The starting design was an 88-residue minibinder directed against a thioredoxin from Flavobacteriaceae.

Target sequence: MKQKLIFSCLIFLFLLSCKEDFKKITSVKSYDFNELKPLLTKNDDKIYVVNFWATWCGPCVKELPYFERINQEYAGKKVEVLLVSLDFPKQVEKRLIPFINKKKLQSKVILLDDVDEDFWIKAIDSNWSGALPATIIYNKSKRKFYEQSFSYETLEKELITFLNP

Starting binder: EDFLKMTAEDYEKLYEEDPEKNYKLGQRRMREYMRRADEAGDDEFFGDAEDPEEYQYGVMKKFVEREFGEKRIKLFELFYIYQQKLMQ

The binder's second helix lay across the target, from S129 and A131, past the acidic E117 and D118, to F88 and K90. The following loop reached target K94 and R95, and the third helix rested against target W56. All structures and changes in binding described here came from computation, not experiment. Each round was compared with the reference, the best design up to that point, and its mutations were carried forward only if they improved on it.

## Round 1

A49G+P52D lowered predicted affinity. The backbone of binder A49, in the loop, had hydrogen-bonded to target R95, while P52, in the third helix, had nestled against target W56, C57, G58 and V61. Neither replacement kept a stable contact. Added flexibility and lost nonpolar packing may both have contributed.

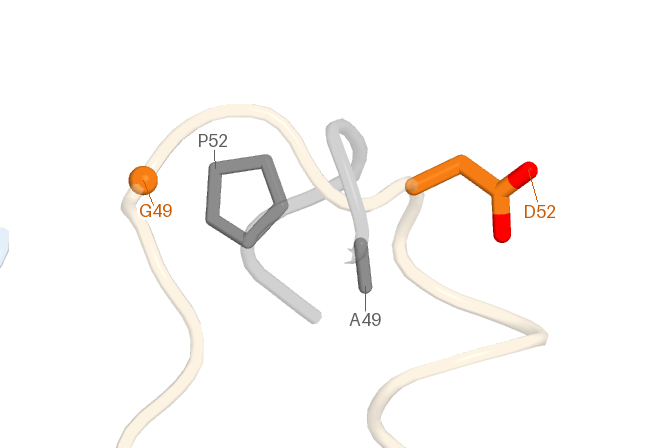
A49G+P52D, with the old binder overlaid on the new pose, old side chains gray and new ones orange; target residues, blue elsewhere, are too distant to appear. The close-ups each come from a single predicted structure, whose polar contacts are dashed; the description keeps to bonds found in a majority of the models.

## Round 2

With R28I, predicted binding was weaker. This second-helix arginine had formed a salt bridge with target D118 and leaned on I121, whereas isoleucine only grazed target S129. A short, uncharged side chain apparently could not serve this acidic patch.

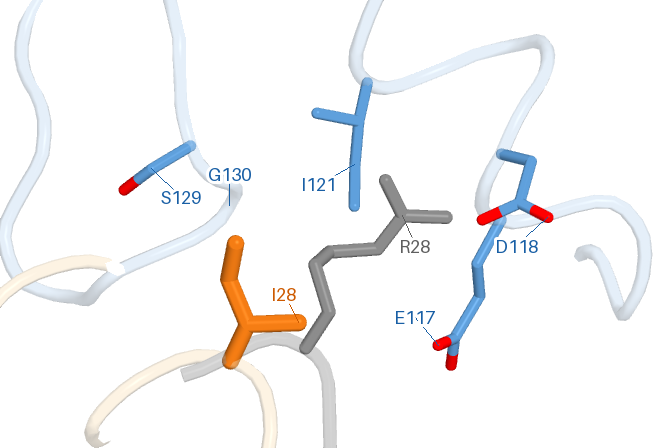
R28I with target E117, D118, I121, S129 and G130.

## Round 3

K24R+R31M+P52D scored far below the reference. The variant could not be placed reliably, so its contacts were unknown. Binder K24 had touched target S129, and R31 had paired with target E117 while lying against L86, F88 and W120. Methionine cannot form that salt bridge, but its effect was inseparable from those of R24 and the lost proline.

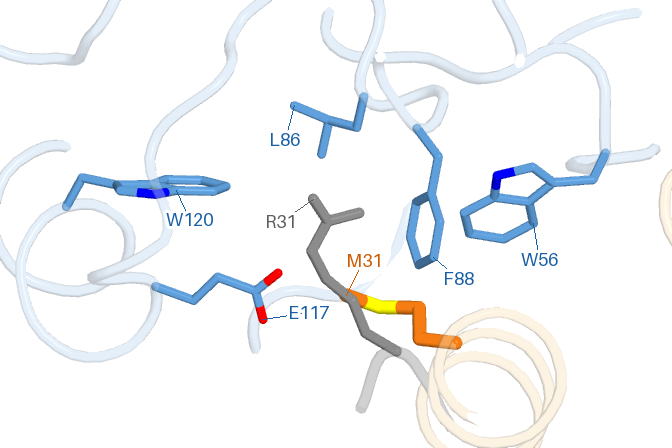
R31M with target W56, L86, F88, E117 and W120.

## Round 4

Q27Y+D38E greatly increased predicted affinity and became the reference. The binder shifted its pose. Where Q27 had met only target A131, the larger tyrosine also covered W56, G130 and L132. Further along the second helix, E38 kept aspartate's contacts with target F88 and K90 and added hydrogen bonds to K90 and Q91, plausibly because its extra methylene extended its reach.

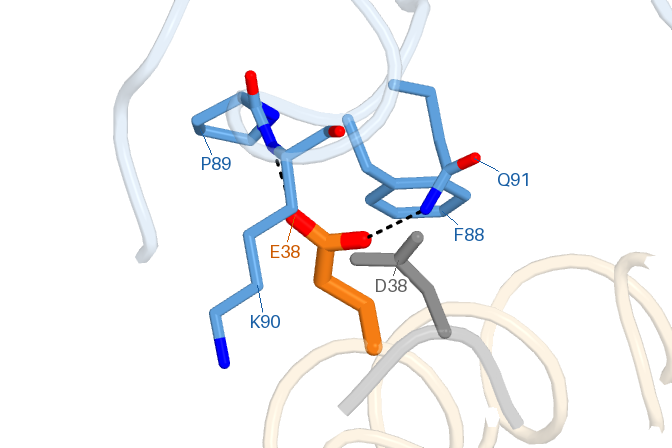
D38E with target F88, P89, K90 and Q91.

## Round 5

Predicted affinity decreased with Y27I+Q56F+Q88W. Isoleucine reduced the tyrosine's broad footprint to a slight touch on target A131. In the third helix, binder F56 still met target W56 but lacked glutamine's hydrogen bond to the T55 backbone. The terminal tryptophan found no lasting partner where glutamine had brushed target K62. The first two losses seemed the likelier causes.

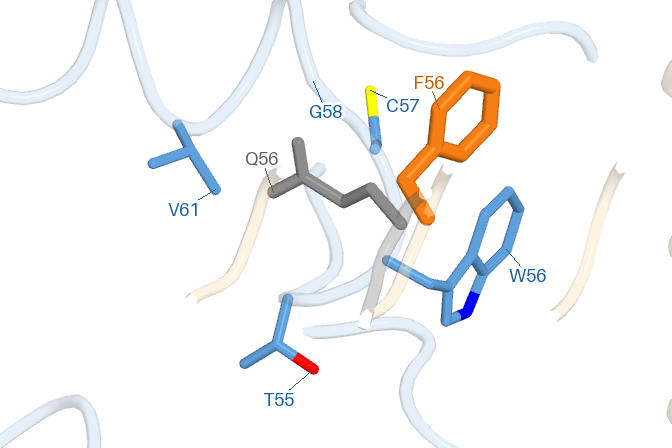
Q56F with target T55, W56, C57, G58 and V61.

## Round 6

The reversion E38D made predicted binding much weaker. Aspartate gained a salt bridge with target K94 but gave up the hydrogen bonds to K90 and Q91, and in the shifted pose binder Y27 left target W56. This lone mutation showed that side-chain length at position 38 mattered even with charge unchanged.

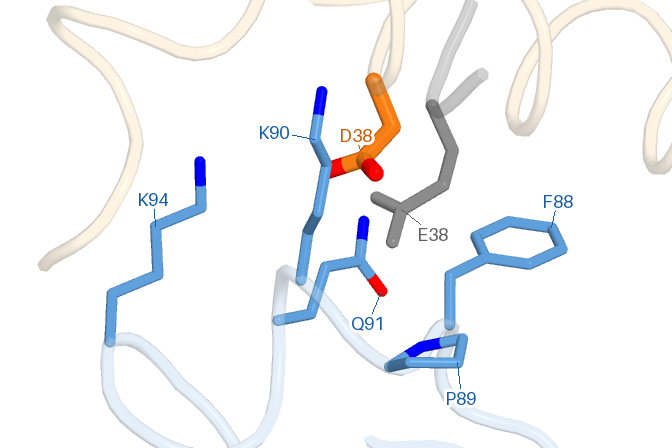
E38D with target F88, P89, K90, Q91 and K94.

## Round 7

For K24R+D43N+F46K, predicted affinity was much lower. Binder K24 had contacted target S129, A131 and E147, but as the pose moved, arginine retained only S129. In the loop, neutral N43 forfeited the salt bridge to target K94, and K46 lost phenylalanine's contacts with target F88, Q91 and R95. A more positive loop was probably ill suited to this basic surface.

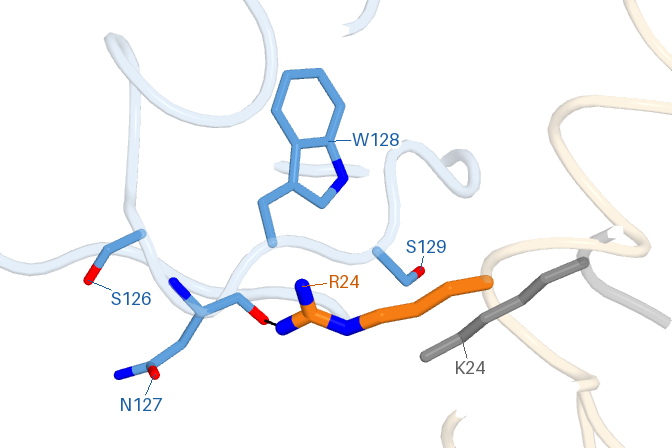
K24R, with the old binder overlaid on the new pose, beside target S126, N127, W128 and S129.

## Round 8

Y23V+Y27A scored below the reference. Neither smaller side chain held on to the target. Binder Y23 had only skimmed target P59 and L132, so removing the Y27 ring from target W56 and G130 through L132 was probably the greater cost. Nearby, binder M30 also lost target W56.

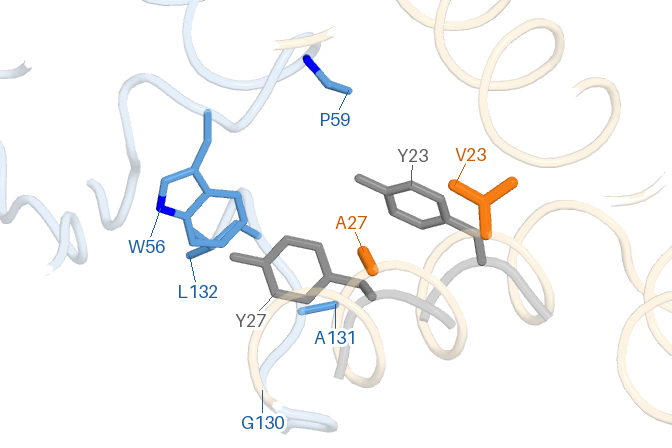
Y23V+Y27A with target W56, P59, G130, A131 and L132.

## Round 9

Q83N+L86V sharply decreased predicted affinity. Both original residues, in the binder's fourth helix, had rested on target P59, and neither replacement did. Each was one carbon shorter, suggesting a loss of reach. Binder E38 also lost its hydrogen bond to target Q91.

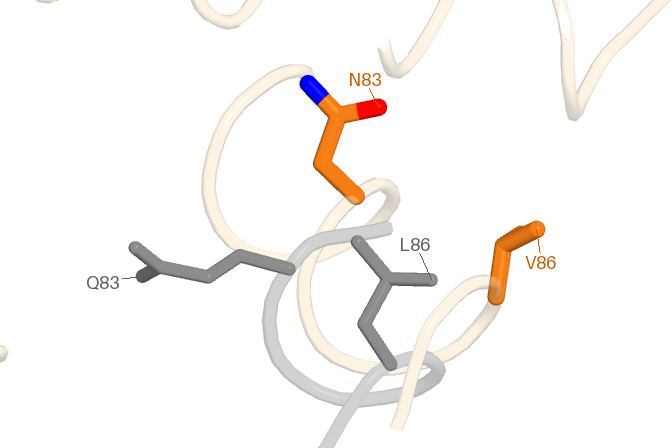
Q83N+L86V, with the old binder overlaid on the new pose and no target residue near enough to draw.

## Round 10

L78N gave stronger predicted binding and was carried forward. Neither leucine nor asparagine at this fourth-helix position engaged the target consistently. Elsewhere, binder K24 left target S129, and binder E32 approached the similarly charged target E117. These contacts did not explain the gain.

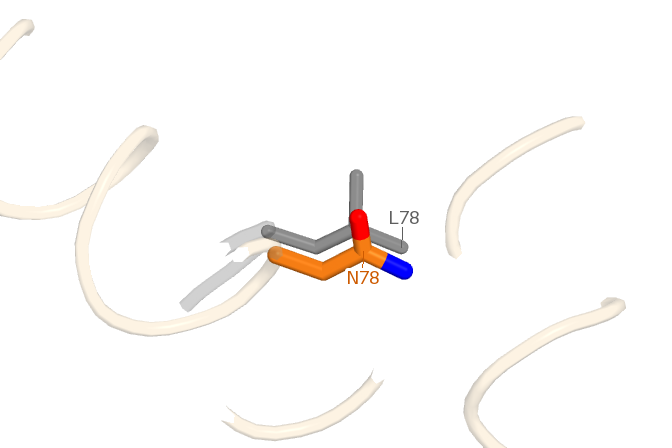
L78N, with no target residue near enough to draw.

## Round 11

Q83F scored far below the new reference. Glutamine had sat against target P59, but with phenylalanine no dependable pose emerged. The rigid ring may have been too bulky for that site.

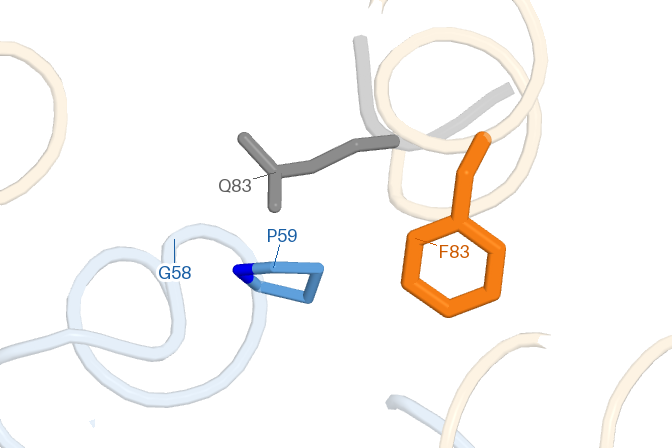
Q83F, overlaid on the earlier design's pose, with target G58 and P59.

## Round 12

Predicted affinity was higher with K24R+Y27Q+Q83D, which became the reference. R24 preserved lysine's salt bridge to target E147, adding a hydrogen bond to that residue's backbone and contact with S129. Q27 matched tyrosine's contacts with target W56, A131 and L132 and also hydrogen-bonded to the L132 backbone. The new bonds offered a plausible explanation, although no mutation was isolated. Binder D83 stayed on target P59 despite being as short as asparagine, so length at position 83 could not alone account for round 9.

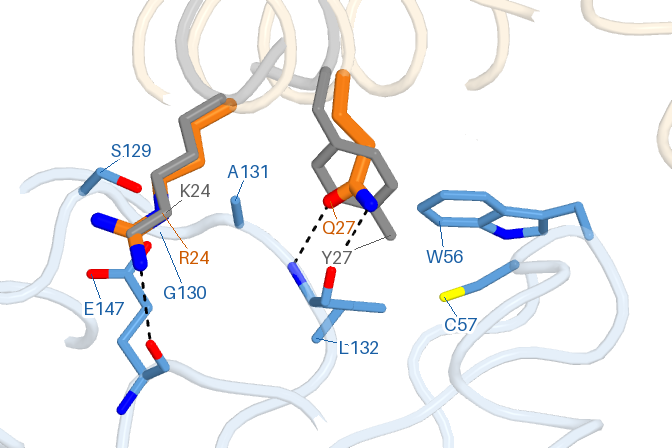
K24R+Y27Q with target W56, S129, A131, L132 and E147.

## Round 13

R24Y left predicted binding far weaker. The binder's placement became uncertain, so no new contacts could be assigned. Tyrosine lacks the charge with which arginine had paired with target E147, a likely reason for the decline.

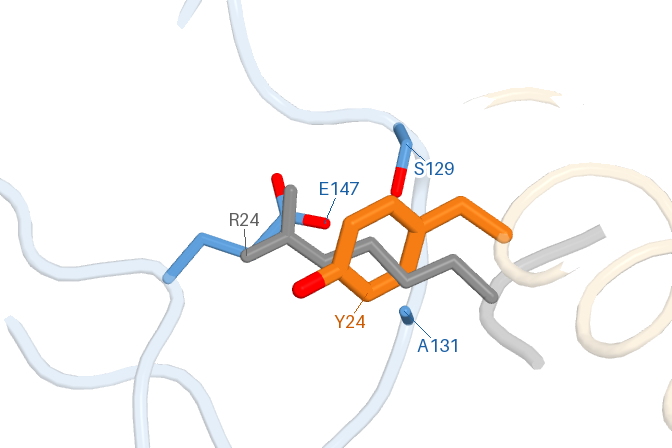
R24Y with target S129, A131 and E147.

## Round 14

R24K+D43N+F46L brought a large decrease in predicted affinity. Lysine kept the salt bridge to target E147 but not the backbone hydrogen bond. N43 again lost target K94, while L46 scarcely reached target Q91 and no longer bonded through its backbone to R95. Since earlier references had tolerated K24, the loop mutations were the stronger suspects, although binder Q27 also lost its bond to target L132.

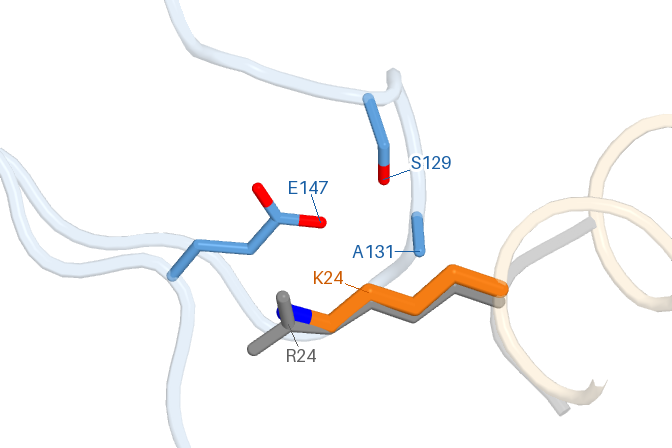
R24K with target S129, A131 and E147.

## Round 15

With R28V, the design scored far below the reference. Arginine had formed salt bridges with target E117 and D118 and a hydrogen bond to the S129 backbone. The valine variant had no trustworthy pose. As in round 2, a branched hydrocarbon seemed a poor substitute for a long, positive side chain.

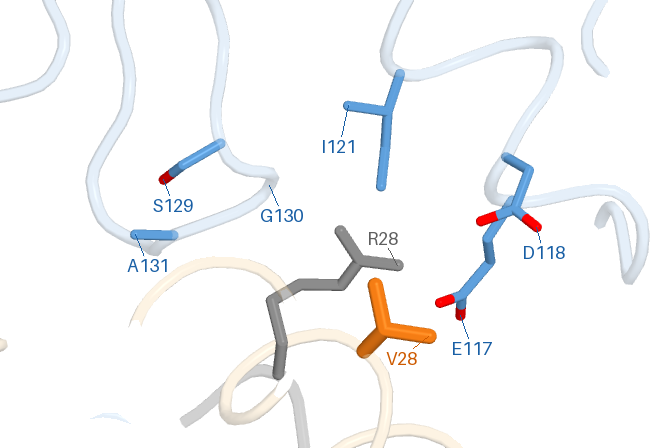
R28V with target E117, D118, I121, S129, G130 and A131.

## The final design

The best design came from round 12 and scored far above the start, with a confidently predicted interface. It carried K24R+D38E+L78N+Q83D, position 27 having returned to glutamine.

Final binder: EDFLKMTAEDYEKLYEEDPEKNYRLGQRRMREYMRRAEEAGDDEFFGDAEDPEEYQYGVMKKFVEREFGEKRIKLFENFYIYDQKLMQ

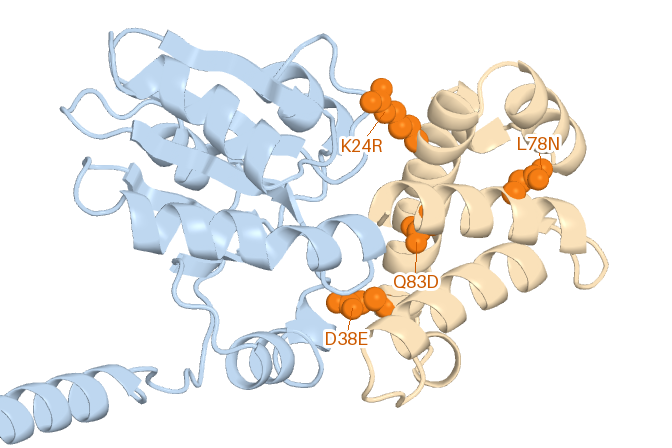
The final complex, with the target pale blue, the binder pale orange and side chains that differ from the start as orange spheres.

The predictions favored a second helix with long, positive side chains facing the target's acids: R24 against E147, R28 against E117 and D118, and R31 against E117. They preferred glutamate to aspartate at binder position 38, where it hydrogen-bonded to target K90 and Q91. At binder position 27, either tyrosine or glutamine could span target W56, A131 and L132.

Beyond that helix, the favored designs kept an acidic D43 beside target K94, an aromatic F46 against target Q91, a proline at 52, a polar Q56 bonded to target T55, and L86 with glutamine or aspartate at 83 on target P59. Support for these came mostly from combined mutations. Binder N78 was also favored, for no evident reason. The clearest changes to avoid, each tested alone, were branched hydrophobic residues at 28, tyrosine at 24, phenylalanine at 83 and a shorter acid at 38.